Engineer: The target is ribosomal protein L5 from Lactococcus, possibly just one domain of it.

Target sequence: MIKIPINATKLLGSKVTVDKTIEPVAKTSTESGYTKYRATSPLQPQGFELRVPNGKGAKPTRRQEVVLTDVTVAYVRNRTPKGKYSQEYVVYAEALKLA

Starting nanobody, numbered sequentially rather than by an antibody scheme: EVQLVESGGGLVQPGGSLTLSCAASGFTVSTNNMAWYRQAPGKKRELVAGILLGDVAIYDDSVKGRFTISRDNAKNSVYLQMNSLRAEDTAVYYCARTRFRGSGSGDGVWGQGTLVTVSS

Structure prediction before any mutation:
Amino acid sequence: MIKIPINATKLLGSKVTVDKTIEPVAKTSTESGYTKYRATSPLQPQGFELRVPNGKGAKPTRRQEVVLTDVTVAYVRNRTPKGKYSQEYVVYAEALKLA
Amino acid sequence: EVQLVESGGGLVQPGGSLTLSCAASGFTVSTNNMAWYRQAPGKKRELVAGILLGDVAIYDDSVKGRFTISRDNAKNSVYLQMNSLRAEDTAVYYCARTRFRGSGSGDGVWGQGTLVTVSS
Repeated sequence: MIKIPINATKLLGSKVTVDKTIEPVAKTSTESGYTKYRATSPLQPQGFELRVPNGKGAKPTRRQEVVLTDVTVAYVRNRTPKGKYSQEYVVYAEALKLA
Repeated sequence: EVQLVESGGGLVQPGGSLTLSCAASGFTVSTNNMAWYRQAPGKKRELVAGILLGDVAIYDDSVKGRFTISRDNAKNSVYLQMNSLRAEDTAVYYCARTRFRGSGSGDGVWGQGTLVTVSS
């Protein structure tokens, strides 16, 4: 998966809110473990999935403003239940701190 | 009604150039995340380039440095400039309005595609 460094303010705006924690994902042989969050921001008000490495930040509670470090974007290709492919963007950050 | 119409495909020699166009109607490209995808025979549809809000452009490694995505807000259109074309670039190219995972309801929007053939 290719992650593309992005100017966080340009993509997301001035602040990011974590709505909730979705689930942790365990470490694999090829990728460090991370936690999935649902988040929103002024420039992506529809919402997005945010992935942060496990142990790289505080654990936000419901609807908490956060500060992200080293934001990247990647696309994921998934086979849908109907046998079609969907391609969606996800947001990664190297760390997450409570605002 | 929401539509995307691709144009500009054709036959071109290796090393040549093409510009693909995507005209949008029913929504504004400047306030949406847009992308070009391609599908070669026997392969899965794959991302080629995206242009996201904030004028953030992303490229698949296979096209980086050769392809450029852009948009023209006055014409409500998205473009893909393709230079230094190779045989492996042969595919049907699709314009799309794309999503972040975890966004709200609503479907992605796809055009019908335009064929690009790179051959001697």

What is the site like?

Analyst: It spans strands, loops and a stretch of helix, mixing hydrophobic and charged side chains. All structures and outcomes here are computed predictions, with no affinity measured.

Engineer: We begin with S103W in CDR3. What happens?

Analyst: The swap is predicted to weaken binding. Neither version has a reliable pose, so contacts cannot say why. The starting design remains the parent, the best so far, on which each round builds.

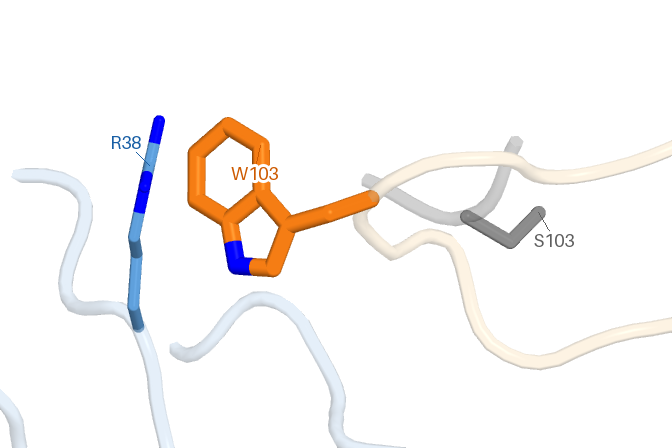
S103W is shown near target Arg38, with the old side chain gray, the new one orange and the target blue. Only one of the repeated predictions is pictured each time, with dashes for its possible hydrogen bonds; the text goes by what most predictions agree on, which may be fewer bonds.

Engineer: What about N33F+R101W, in CDR1 and CDR3?

Analyst: This pair of aromatics is predicted to be harmful, again with no dependable pose to interpret.

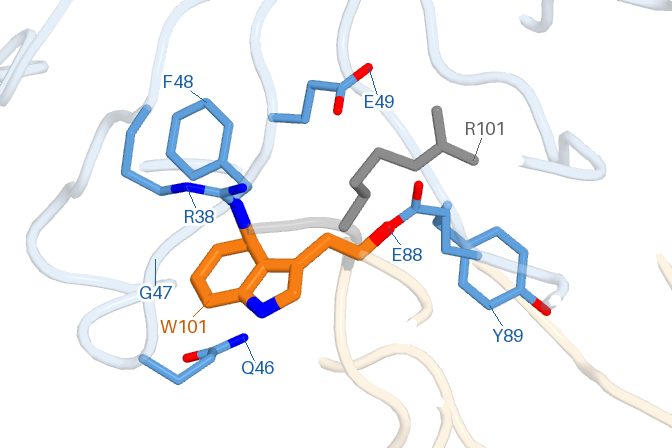
R101W is shown with target Phe48, Glu49, Glu88 and Tyr89.

Engineer: And I58N+F100L, in CDR2 and CDR3?

Analyst: Together they are predicted to strengthen binding, giving a new parent. A credible pose emerges: Asn58 rests against target Ile4 and Tyr89, and Leu100 against target Gln44, Phe48, Tyr89 and Val91. Leucine may fit this largely hydrophobic patch better than a rigid ring, though either swap could be responsible.

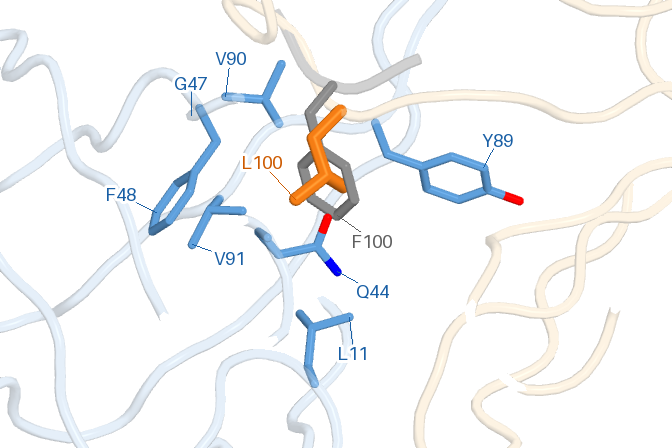
F100L is shown among target Gln44, Phe48, Tyr89 and Val91.

Engineer: How does R101F+S105P, both in CDR3, fare?

Analyst: It is predicted to weaken binding greatly, and the pose becomes uncertain. The parent's Arg101 forms salt bridges with target Glu49 and Glu88, and its backbone hydrogen-bonds to those of target Glu49 and Tyr89. Ser105 makes no consistent contact. Losing the charge is a plausible cause, but proline could also distort the loop.

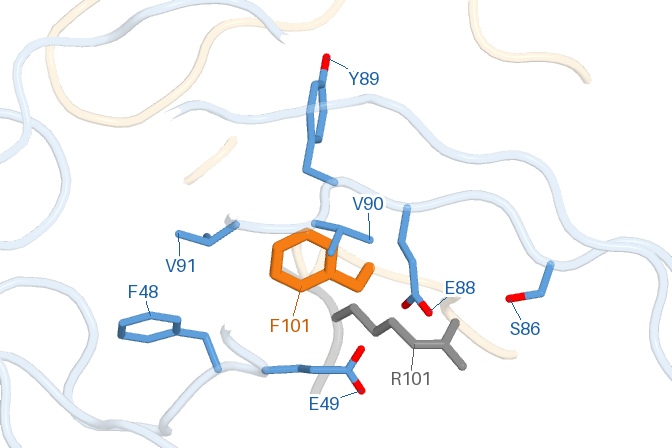
R101F is shown with target Glu49, Glu88 and Val90.

Engineer: What does S105N do alone?

Analyst: It is predicted to be harmless, with no real gain, so the parent stays. Neither polar side chain steadily reaches the target.

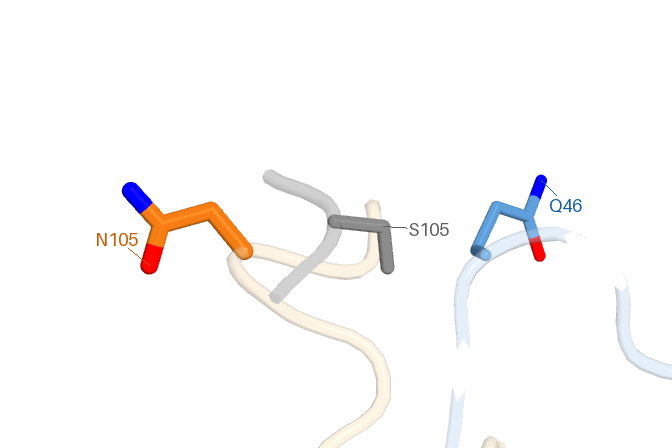
S105N is shown near target Gln46.

Engineer: And L52V in CDR2?

Analyst: That swap is predicted to be harmful. Leu52 lies against target Val73 and Tyr89, whereas the valine variant cannot be placed reliably. The shorter side chain probably fails to reach that hydrophobic surface.

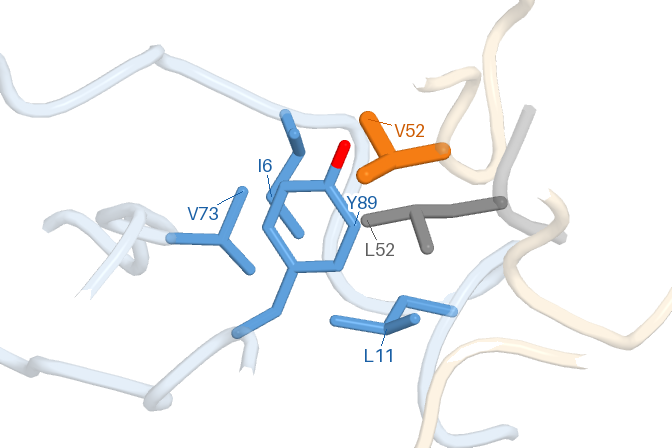
L52V is shown with target Ile6, Val73 and Tyr89.

Engineer: What about G54A in the same loop?

Analyst: It is predicted to be helpful and is kept. Gly54 only grazes target Lys10, while Ala54 packs against both Ile6 and Lys10 of the target. The added methyl seems to fill a small gap.

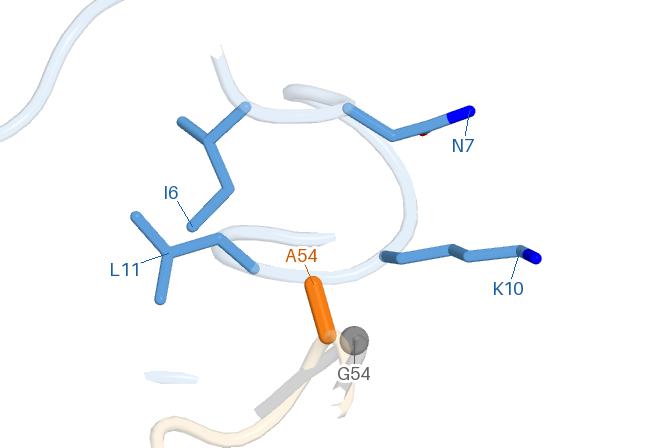
G54A is shown beside target Ile6, Asn7 and Lys10.

Engineer: How does R101K compare?

Analyst: Lysine is predicted to strengthen binding and joins the parent. It preserves the backbone hydrogen bonds, the packing against target Glu49, Glu88 and Val90, and the Glu88 salt bridge. It loses the Glu49 bridge and still sits near the target's positive Arg51, so the contacts do not explain the gain.

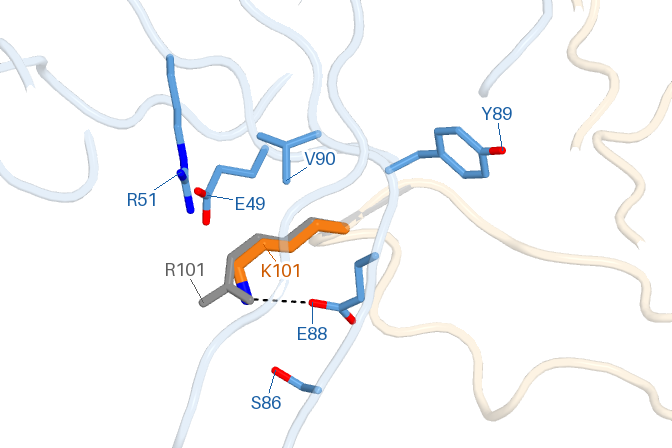
R101K is shown with target Glu49, Arg51 and Glu88.

Engineer: This round has T28S+S103W, in CDR1 and CDR3. The result?

Analyst: The pair is predicted to be helpful, and both carry forward. Binder position 28 has no lasting contact either way. Ser103 touches target Gln46, whereas the broad ring of Trp103 covers target Arg38, Ala39, Gly47 and Phe48. Binder Leu47 gains a backbone hydrogen bond to target Gln87, while binder Gly102 loses one to Arg38. Given the first round, tryptophan may help only once the loop is positioned, though its effect is not isolated here.

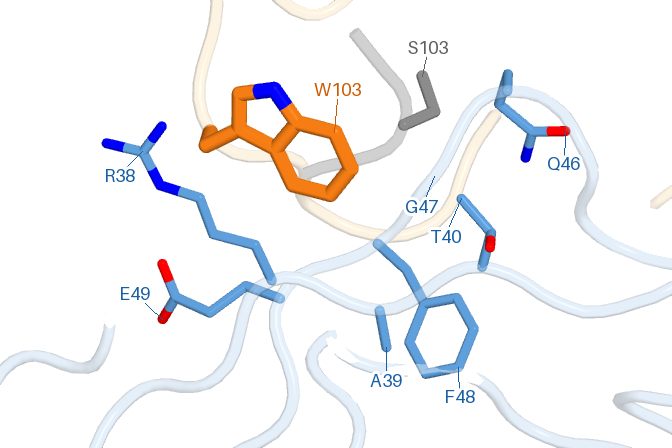
S103W is shown with target Arg38, Ala39, Gly47 and Phe48.

Engineer: What about the CDR3 neighbors K101I+G102K?

Analyst: They are predicted to be very harmful, leaving no trustworthy pose. Isoleucine cannot replace Lys101's salt bridge to target Glu88. Gly102 skims target Gly47, Phe48 and Glu49, where a long side chain may not fit.

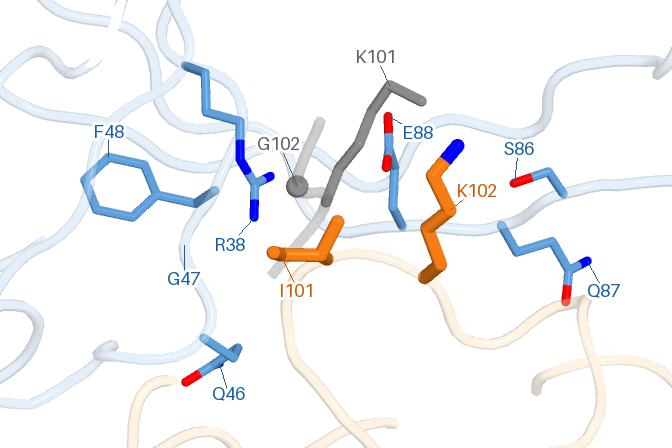
K101I+G102K is shown with target Gly47, Phe48 and Glu88.

Engineer: And L53Y+K101N, in CDR2 and CDR3?

Analyst: These are predicted to weaken binding sharply, and the placement becomes unreliable. The parent's Leu53 nestles against target Leu11 and Leu43, where tyrosine may be too bulky. Asparagine also lacks lysine's reach and charge, so either swap could matter.

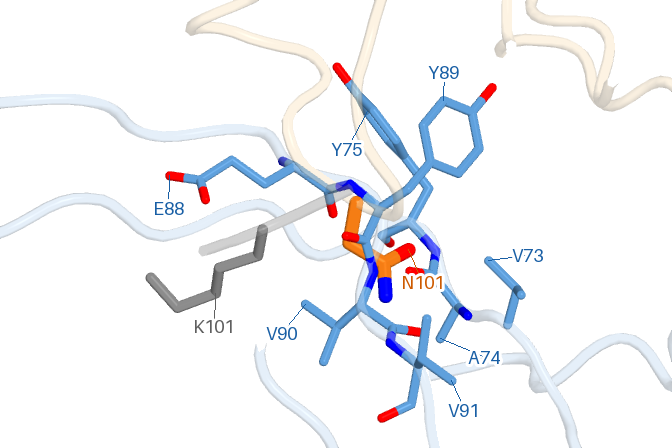
K101N is shown with target Glu88, Tyr89 and Val90.

Engineer: How about N33W+L52I?

Analyst: This combination is predicted to be very harmful. Asn33 only brushes target Leu11 and Gln44, while Trp33 packs against target Leu11 and Tyr89. However, Ile52 keeps only Tyr89 from leucine's target partners Ile6, Val73 and Tyr89. Binder Leu53 trades target Leu43 for Ile6, and framework Arg45 loses a backbone hydrogen bond to target Gln87. Added bulk or altered branching may shift the fit.

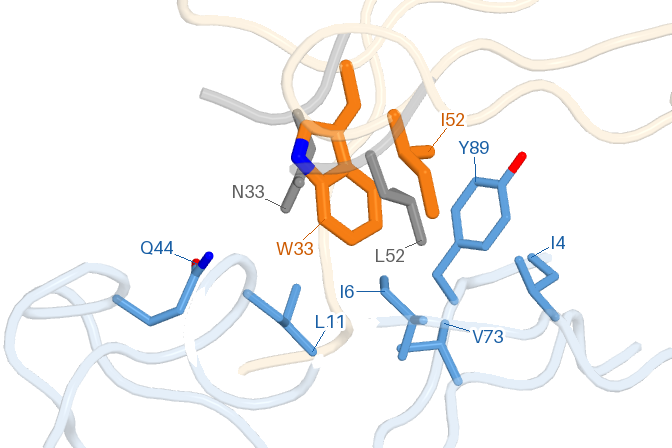
N33W+L52I is shown with target Ile6, Leu11, Val73 and Tyr89.

Engineer: What does K101Y do by itself?

Analyst: It is predicted to weaken binding greatly, with no reliable pose remaining. Tyrosine cannot form lysine's salt bridge to target Glu88. As a lone swap, this is the clearest suggestion that the position needs a flexible, positive side chain.

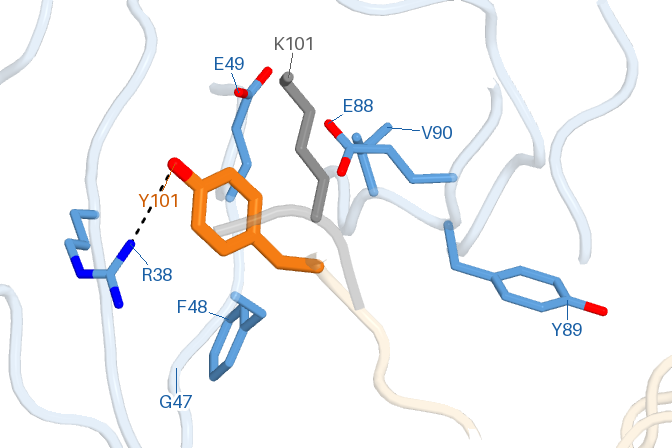
K101Y is shown with target Glu49, Glu88 and Tyr89.

Engineer: And R99K+K101E, both in CDR3?

Analyst: The pair is predicted to be highly harmful, and the pose is unresolved. The parent's Arg99 leans on target Gln46. Glu101 would likely be repelled by target Glu49 and Glu88, although R99K may contribute too.

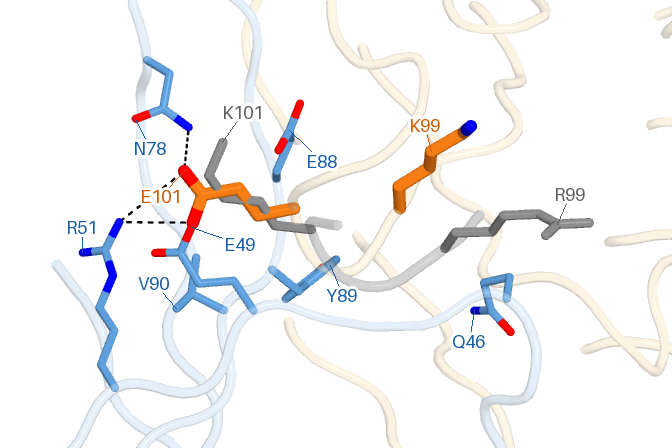
R99K+K101E is shown with target Gln46, Glu49 and Glu88.

Engineer: What comes of G50A+L100I, in CDR2 and CDR3?

Analyst: They are predicted to weaken binding substantially. Ala50 presses on target Tyr89, which glycine hardly reaches, and Ile100 retains target Gln44, Phe48 and Val91 while adding Tyr89. Local packing therefore does not explain the drop. Framework Arg45 and Leu47 both lose backbone hydrogen bonds to target Gln87, suggesting that the binder sits differently.

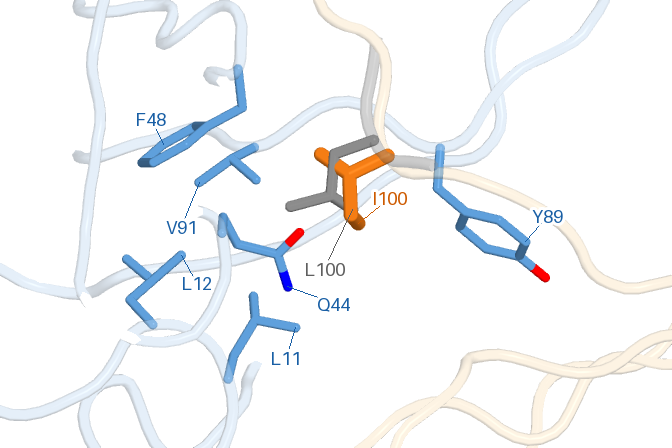
L100I is shown among target Gln44, Phe48, Tyr89 and Val91.

Engineer: How about N33D+G102K?

Analyst: That round is predicted to be very harmful, with no convincing pose. The parent's Asn33 and Gly102 touch the target only lightly. Both variants containing Lys102 fare badly, hinting at crowding near target Gly47 and Phe48, but neither isolates it.

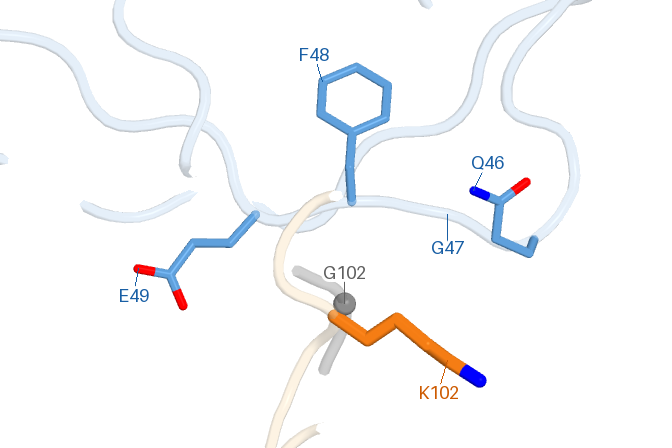
G102K is shown with target Gly47, Phe48 and Glu49.

Engineer: And N33E+G108N, in CDR1 and CDR3?

Analyst: These are predicted to strengthen binding, and both are kept. Glu33 hydrogen-bonds to target Gln44, which the shorter asparagine merely brushes, while binder position 108 has no steady contact before or after. Binder Leu100 gains target Leu11, and binder Leu47 loses its bond to target Gln87. Glutamate's reach is a plausible explanation, but the two swaps cannot be separated.

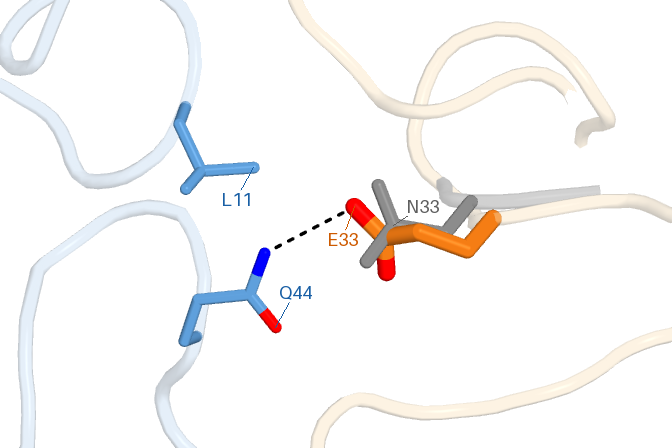
N33E is shown with target Leu11 and Gln44.

Engineer: Which design is best overall?

Analyst: That last one, which is predicted to bind far better than the start and has a confidently modelled interface. It carries T28S+N33E+G54A+I58N+F100L+R101K+S103W+G108N.

Final sequence: EVQLVESGGGLVQPGGSLTLSCAASGFSVSTNEMAWYRQAPGKKRELVAGILLADVANYDDSVKGRFTISRDNAKNSVYLQMNSLRAEDTAVYYCARTRLKGWGSGDNVWGQGTLVTVSS

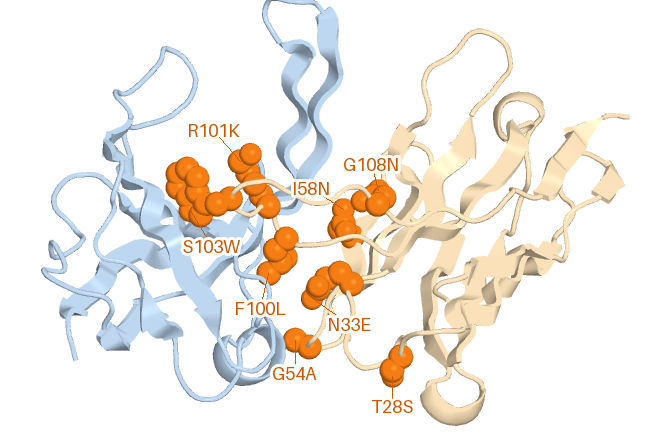
The final complex shows the target in pale blue and the binder in pale orange, with changed side chains as orange spheres.

Engineer: So what does this target want from a binder?

Analyst: The predictions favor closely fitted aliphatic side chains on its hydrophobic surface. Leu52 meets target Ile6, Val73 and Tyr89, Leu53 meets target Leu11 and Leu43, and Ala54 meets target Ile6 and Lys10. From CDR3, Leu100 sits among target Leu11, Gln44, Phe48 and Val91.

They also favor a positive residue at binder position 101, preferably lysine, which bridges to target Glu88 while its backbone pairs with target Glu49 and Tyr89. Binder Glu33, Asn58 and Tyr37 hydrogen-bond to target Gln44, Tyr89 and Tyr75 respectively. Binder Asp60 forms a salt bridge with target Arg77, and Trp103 lies against target Arg38. Support for Glu33, Asn58, Leu100 and Trp103 comes only from paired swaps.

The predictions argue against neutral or acidic residues at binder position 101 and beta-branched ones at 52. Less certainly, they disfavor aromatics at 33 or 53, isoleucine at 100, and enlarging Gly50 or Gly102. Extra local packing seems useful only when the rest of the interface can accommodate it.